An arginine on a helix of antibiotic biosynthesis monooxygenase from Actinomycetes stood out in this site, with acidic residues nearby and a hydrophobic patch alongside. The binder was an antibody Fv. Nothing here was measured: the structures were predicted, and each effect on binding was judged by computation from the modelled interface.

Target: MISVLVGSSVAAENLEEVITVYEVLVAATLKEPGCVSYELLQLRDDRCELMLAERWLSQEHLDAHTRTDHFIEAMHKLETLEIAAPALIFNSAV

Starting design: VH: EVQLVESGGGLVQPGGSLRLSCAASGFSLKDKFMNWVRQAPGKGLEWVGEITELDETETTHYAESVKGRFTISRDDSKNSLYLQMNSLKTEDTAVYYCARFTVFVNEDDDDDDNLEPWGQGTTVTVSS VL: DIVMTQTPLSLSVTPGQPASISCKSSQSFPKRFGFRYLNWVLQKPGQSPQRLIYETSKRDSGVPDRFSGSGSGTDFTLKISRVEAEDVGVYYCMQQRKHSTFGQGTKLEIK

The predicted pose of the binder on its target:
């Protein structure tokens, strides 16, 4: 079981488009083998600060996810719309 | 010991067919991204295709140069990977490698799972 | 498709001197996993290819610390601080953002 957190910042004029891209990405990703959870979060005090919270059964499932057409297409669309941080990847401690 | 061994290479005429095998040992092909890569004489490495199976779902992808002619498959009971090559062309002449690739290395995982083994290669010659 | 372009394609180096190999991708790698998509592979004469650097900058097991990788976005570099005779071979950058494709290779020779 691994967890992934990806923070991103979005200019306000891009927020609606970014949310739409993530809606498609989340819906497709939740159907993938080994996706335990996949949720885009907004900071309560700043709606333009986002966090993608992911849980995967294994590294192999995460690897497969990054190779899917829906992931690649979403990343292409988001490239000019958001500033994403490097993903933080965690092993389950408990 | 983690190992990949290719076999089945040989001489074949244009338009012919050939099946390559890759026997894996020291690890299970289950949940692994397995790949075929080729190298024409005096040329660089060219990715041919990939296959994986996660939770009984099999996914394959191919380079445009071989799509429709080559098929990757696996036999879990023999822990073996296959490359079926049909409608062969002289441009397909190469050494063919099988390899296990990984994107995410986790140092807490078993050392064998973090390796990227390549086989020794098998030679395919397509010539009249 | 993502095209990886290496420069130079051939490099002749006096032992003890540095060497540098550039790799450029036709598409930028997204920041979230971008550093994980870029590897360097070495094929020594008469041998199968072997991973040298993974995740842009991490040396694989047994790789000397004179090898270093760096880069981001579209531009990546492999450096050898002091070339030794055992370093001869062909160096490939390899991307894994979309499938697993290679640069043209850079042949390193000893002068």
């Amino acid at each position: 079981m691994i967890s992934v957190l990806v923070g991103s910042s979005v200019a306000a004029e891009n927020l609606e488009e970014v949310i739409t891209v993530y809606e498609v990405l989340v819906a497709a990703t939740l159907k993938e083998p080994g996706c335990v959870s996949y949720e885009l979060l907004q900071l309560r005090d700043d709606r333009c600060e986002l966090m993608l919270a992911e849980r995967w059964l294994s590294q192999e499932h995460l690897d497969a996810h990054t190779r899917t057409d829906h992931f690649i297409e979403a990343m292409h669309k988001l490239e000019t719309l958001e500033i994403a941080a490097p993903a933080l990847i965690f092993n389950s401690a408990v | 010991e983690v190992q990949l061994v290719e076999s089945g290479g040989g001489l074949v005429q244009p338009g012919g067919s050939l099946r390559l095998s890759c026997a894996a040992s020291g690890f299970s092909l289950k949940d692994k991204f397995m790949n075929w890569v080729r190298q024409a004489p005096g040329k660089g490495l060219e990715w041919v295709g990939e296959i994986t199976e996660l939770d009984e779902t099999e996914t394959t992808h191919y380079a445009e140069s071989v799509k429709g002619r080559f098929t990757i498959s696996r036999d879990d009971s023999k822990n073996s990977l296959y490359l079926q090559m049909n409608s062969l062309k002289t441009e397909d002449t190469a050494v063919y490698y099988c390899a296990r690739f990984t994107v995410f290395v986790n140092e807490d995982d078993d050392d064998d799972d973090n390796l990227e083994p390549w086989g020794q290669g098998t030679t395919v010659t397509v010539s009249s | 498709d993502i095209v990886m372009t290496q420069t130079p394609l051939s490099l002749s180096v006096t032992p003890g001197q540095p060497a540098s190999i550039s790799c450029k991708s036709s598409q930028s790698f997204p920041k979230r996993f971008g550093f994980r998509y870029l590897n360097w592979v070495l094929q020594k004469p008469g041998q199968s290819p072997q991973r040298l650097i993974y995740e842009t900058s991490k040396r694989d097991s047994g790789v000397p610390d004179r090898f270093s990788g760096s880069g981001s976005g579209t531009d990546f570099t492999l450096k050898i601080s002091r070339v030794e005779a055992e370093d001869v071979g062909v160096y490939y950058c390899m991307q894994q953002r979309k499938h697993s494709t290679f640069g043209q290779g850079t042949k390193l020779e000893i002068k």

Binder residues carry H: (heavy chain) or L: (light chain), and unprefixed residues are the target's. Numbering is sequential along each chain and follows no antibody scheme.

The arginine, R67, initially formed a salt bridge with H:E50 and lay against H:F33. CDR-H2 met E60 and H61, CDR-H3 reached from D63 to N91, and CDR-L1 covered the patch around F71 and M75. Each mutant was built on and compared with the best design so far, called the reference.

## H:F104S and L:S100T

H:F104 in CDR-H3 rested against L62, D63, T66 and I89, with a backbone hydrogen bond to Q59, while L:S100 had no lasting contact. The mutant ranked worse. It could not be placed reliably on the target, so the loss of ring packing is only a plausible cause.

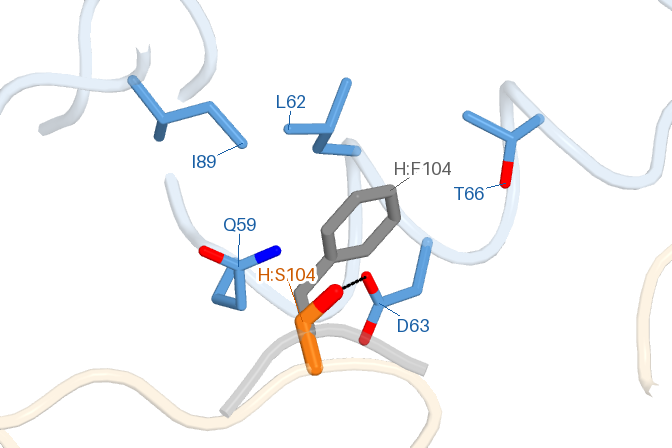
H:F104S beside Q59, L62, D63, T66 and I89, with the old side chain gray, the new one orange and target residues blue. In every panel, a dashed line is a polar contact in that particular model; the text counts only contacts that most of the models share.

## H:F104N and L:K98F

The same ring became asparagine, and L:K98 in CDR-L3, without a consistent target partner, became phenylalanine. This pair was computed to be strongly unfavorable. No dependable pose emerged. A small amide probably suits L62 and I89 poorly, though either mutation could have contributed.

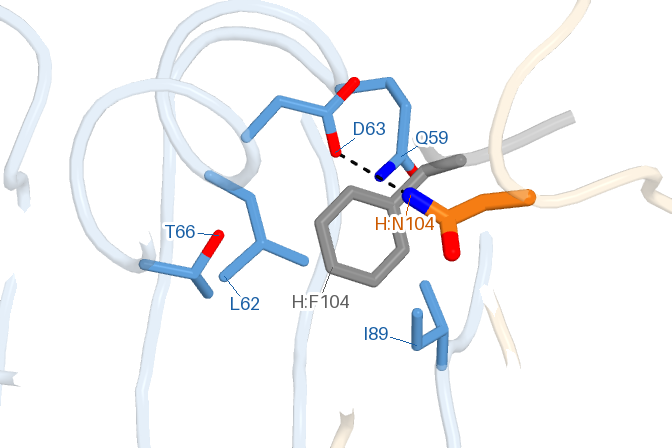
H:F104N with Q59, L62, D63, T66 and I89.

## H:V103E

H:V103 in CDR-H3 leaned on D63 and hydrogen-bonded to it through the backbone. Glutamate here ranked worse. Its contacts were uncertain, but repulsion between its carboxylate and that of D63 is a likely explanation.

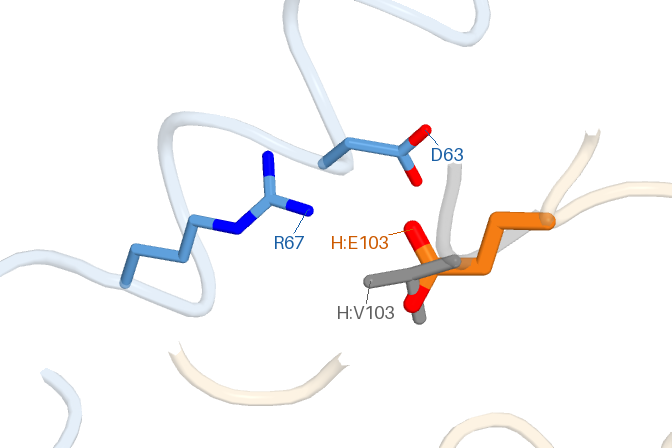
H:V103E near D63 and R67.

## H:T57A and H:V103T

The valine against D63 became threonine, and H:T57, which made no regular contact, became alanine. The ranking was about the same, and the reference was kept. H:T103 retained the backbone bond and added hydrogen bonds to D63 and R67, while H:A57 stayed unengaged. The new bonds may only have repaid the cost of removing a hydroxyl from water.

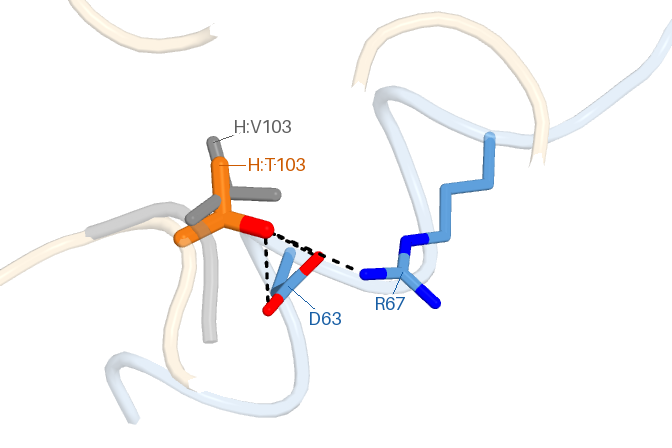
H:V103T alongside D63 and R67.

## H:L54T and L:R32A

H:L54 lay against E60 and H61. L:R32 in CDR-L1 touched V6, F71 and M75, hydrogen-bonded to Y22, formed a salt bridge with E82 and paired its backbone with that of A87. Shortening both residues was computed to be highly unfavorable. The complex was too uncertain to interpret, but alanine cannot supply arginine's reach or charge, and losing the leucine may have added to the cost.

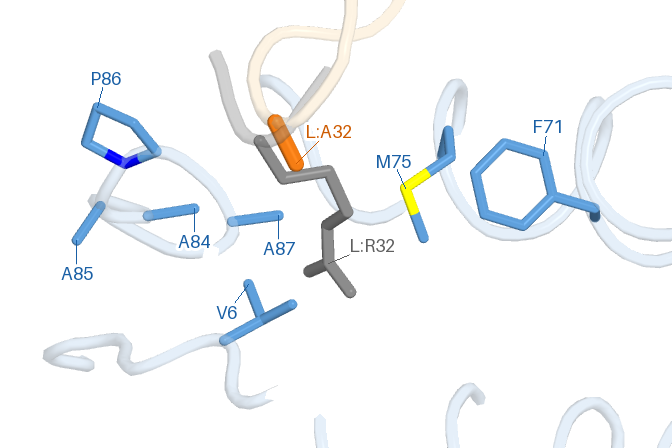
L:R32A amid V6, F71, M75 and A84 to A87.

## H:V103I and L:R97G

H:V103 sat against D63, whereas L:R97 in CDR-L3 only grazed I72, M75 and H76. This mutant ranked far better and became the reference. H:I103 still packed against D63, although its backbone bond was absent from this model. The backbone of L:G97 hydrogen-bonded to R67, L:K98 gained a salt bridge with D69, and L:F33 reached V4. Glycine may have let CDR-L3 settle closer to the helix, but neither mutation was tested alone, so the credit belongs to the pair.

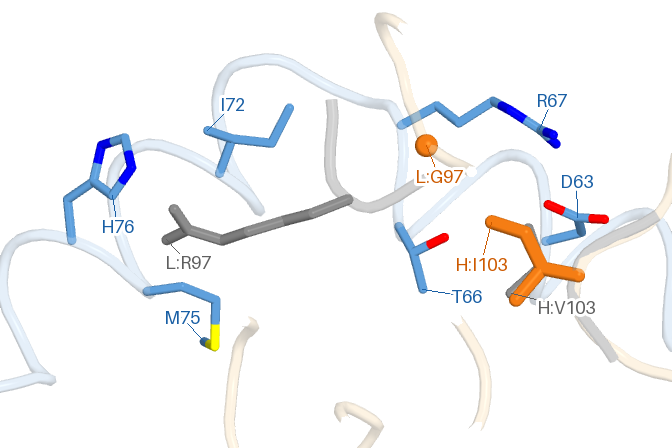
H:V103I and L:R97G with D63, T66, R67, I72, M75 and H76.

## L:S28Y and L:P30W

In CDR-L1, L:S28 hydrogen-bonded to E79 and L:P30 rested on M75. Aromatic rings at both positions were computed to be unfavorable. L:Y28 touched E79 without the hydrogen bond, and L:W30 remained on M75. The added bulk found no new partners, and removing proline may also have loosened the loop.

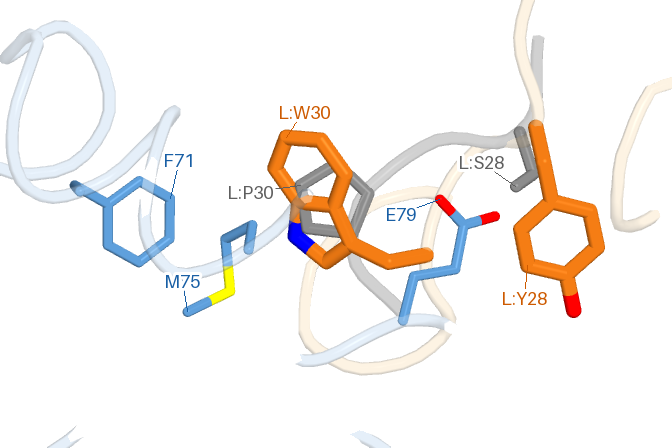
L:P30W and L:S28Y beside F71, M75 and E79.

## L:Q96L

L:Q96 in CDR-L3 had no persistent contact with the target. Leucine ranked better and was carried forward in the new reference. It had no such contact either, so the contacts do not explain the gain. An indirect effect on the loop's packing or shape is possible.

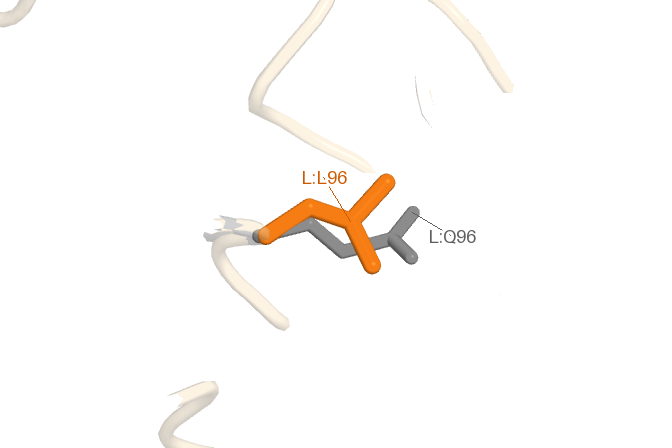
L:Q96L, with no target residue close enough to be drawn.

## H:T102S

H:T102 in CDR-H3 just brushed D63. Serine was computed to be about neutral and was not retained. It brushed D63 in the same way, suggesting that the threonine methyl did little at the interface.

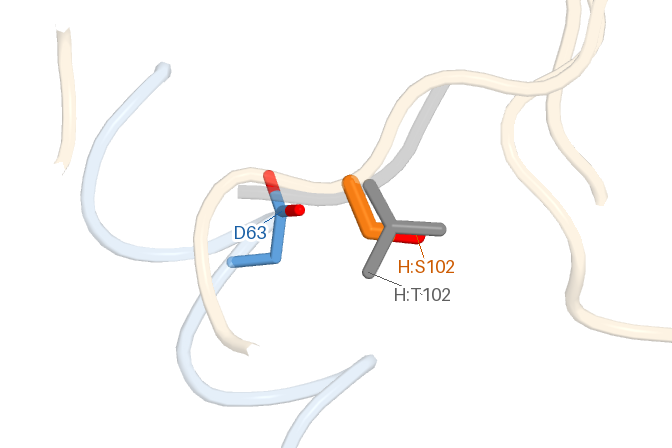
H:T102S next to D63.

## H:D31T

H:D31 in CDR-H1 made glancing contact with E60. With threonine, the design ranked about level with the reference, which stayed unchanged. H:T31 remained marginal, while neighbouring H:K32 gained a salt bridge with E60. Ion pairs at the edge of an interface compete with water, which may be why this one brought no clear gain.

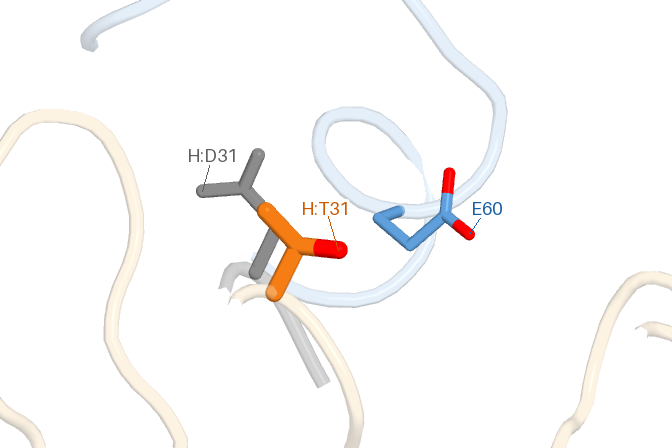
H:D31T next to E60.

## H:E50R

H:E50 in CDR-H2 held the salt bridge with R67. Reversing its charge was computed to be very unfavorable. H:R50 pressed against R67, bringing positive charges together, while H:F33 lost contact with R67 and H:D55 with P33. New interactions appeared, including a salt bridge from H:R100 to E60 and contacts from H:I103 and L:L96 to R67. They apparently could not offset turning an attraction into a repulsion.

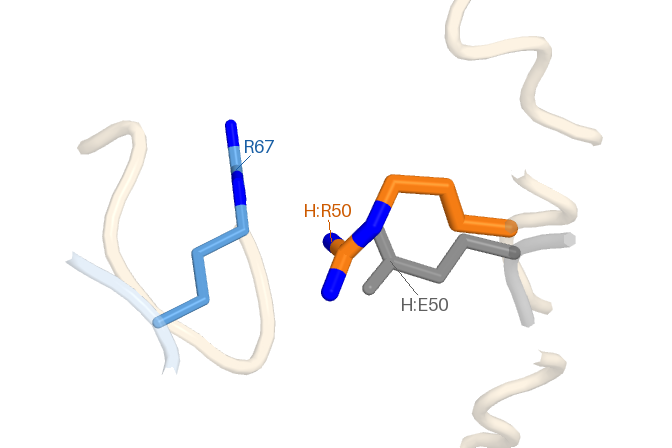
H:E50R beside R67.

## H:F104N and L:G97E

In the reference, H:F104 nestled among Q59, L62, D63, T66 and I89, and the L:G97 backbone bonded to R67. The double mutant ranked far worse. H:N104 touched only Q59, and L:E97 lay on I72 without the R67 bond. The L:H99 backbone picked up R67, among other shifts, but H:N106 lost N91 and L:F33 lost V4. Both mutations removed interactions, so both plausibly contributed.

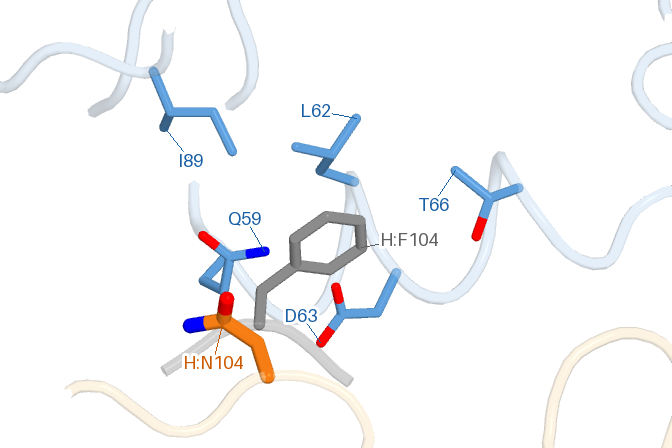
H:F104N among Q59, L62, D63, T66 and I89.

## H:D55S and L:R32G

H:D55 touched P33 and hydrogen-bonded to H61, while L:R32 stretched across the hydrophobic patch to Y22 and E82. The combination was computed to be unfavorable. H:S55 kept only the H61 bond, and L:G32 only the backbone bond with A87. L:F33 lost T66, although L:Y37 gained it, L:K31 reached A84 and H:I103 met R67. The missing arginine side chain is a likely cause, but its effect cannot be separated from that of H:D55S.

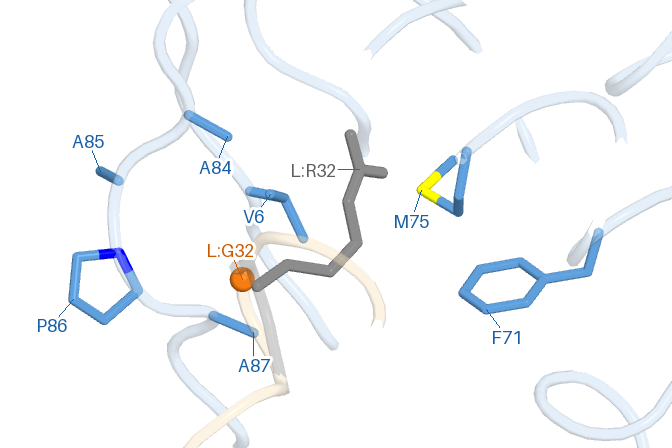
L:R32G with V6, F71, M75 and A84 to A87.

## L:Y37Q

L:Y37 in CDR-L1 only skimmed T66 and F71. The glutamine mutant ranked worse. L:Q37 had no stable target contact, while L:F35 gained one with P86. These small shifts hardly explain the result; the tyrosine ring may have supported the surrounding loops.

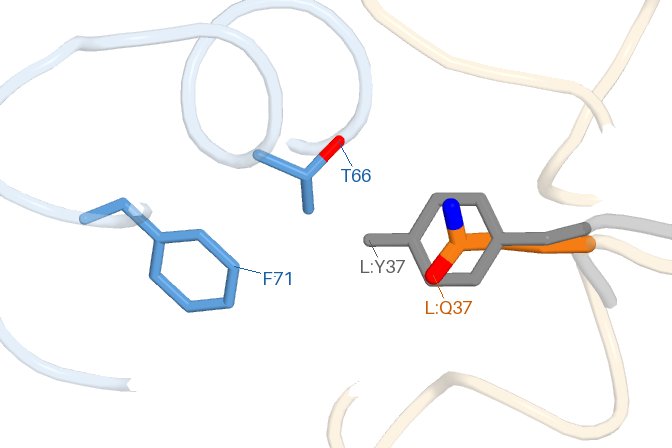
L:Y37Q near T66 and F71.

## H:I103Y

H:I103 lay against D63 and, in the current reference, made a backbone hydrogen bond to it. A large unfavorable effect was computed for tyrosine. H:Y103 touched D63 and R67 and hydrogen-bonded to R67, and L:F33 reached L62, but the backbone bond to D63 was gone. The ring was probably too bulky to fit without displacing the loop.

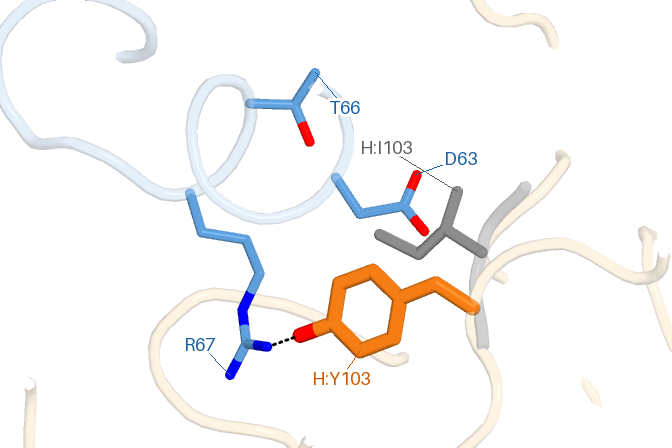
H:I103Y beside D63, T66 and R67.

## H:F104V

Valine replaced the ring that spanned Q59, L62, D63, T66 and I89. This mutant ranked far worse. H:V104 held no consistent contact with the target. As a single mutation, it isolated the importance of the phenylalanine and suggested that hydrophobicity was insufficient without the ring's reach and flat surface.

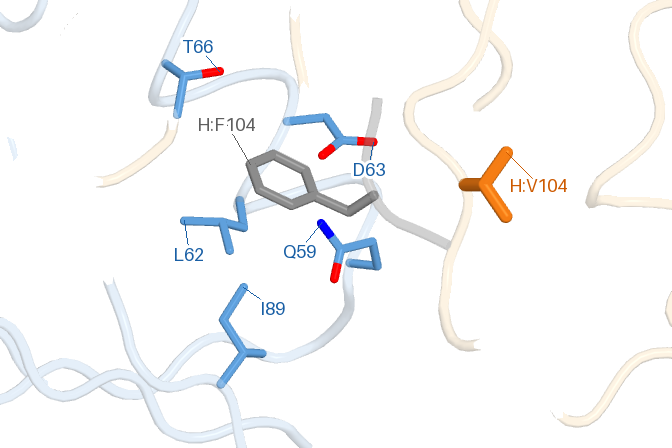
H:F104V with Q59, L62, D63, T66 and I89.

## The resulting design

The best design carried H:V103I, L:Q96L and L:R97G. It ranked far better than the start, and its interface was predicted with moderate confidence.

Final design: VH: EVQLVESGGGLVQPGGSLRLSCAASGFSLKDKFMNWVRQAPGKGLEWVGEITELDETETTHYAESVKGRFTISRDDSKNSLYLQMNSLKTEDTAVYYCARFTIFVNEDDDDDDNLEPWGQGTTVTVSS VL: DIVMTQTPLSLSVTPGQPASISCKSSQSFPKRFGFRYLNWVLQKPGQSPQRLIYETSKRDSGVPDRFSGSGSGTDFTLKISRVEAEDVGVYYCMQLGKHSTFGQGTKLEIK

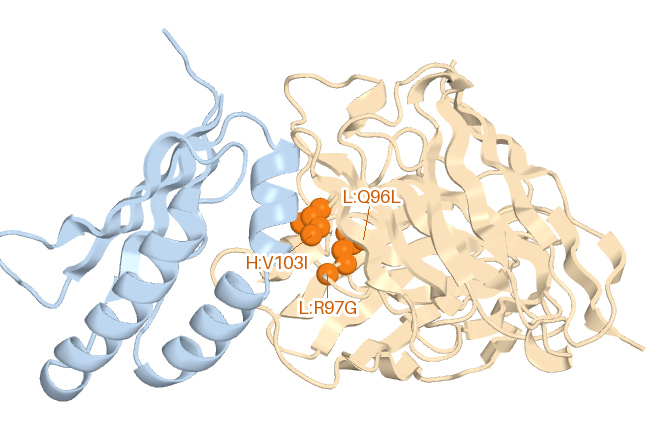
The whole final complex, with the target pale blue, the binder pale orange and the side chains that differ from the start as orange spheres.

## What the target wanted

Around R67, the predictions favored an acidic side chain at H:50. Against L62, T66 and I89 they favored phenylalanine at H:104, as every mutant with a smaller residue there ranked worse. Beside D63, H:103 suited an uncharged, beta-branched side chain, with isoleucine in the best design.

On the light chain, the predictions favored keeping arginine at L:32, whose long side chain lay across V6, F71 and M75 and reached Y22 and E82, although it was only ever changed alongside another residue. They also favored keeping L:S28, L:P30 and L:Y37. In CDR-L3 they preferred leucine at L:96 and, together with H:I103, glycine at L:97, which came with a backbone bond to R67 and a salt bridge from L:K98 to D69.

The changes to avoid, on these predictions, were positive charge at H:50, an acid or a large ring at H:103, shorter side chains at H:104 or L:32, and paired aromatics at L:28 and L:30. An extra hydrogen bond or salt bridge did not by itself ensure better predicted binding.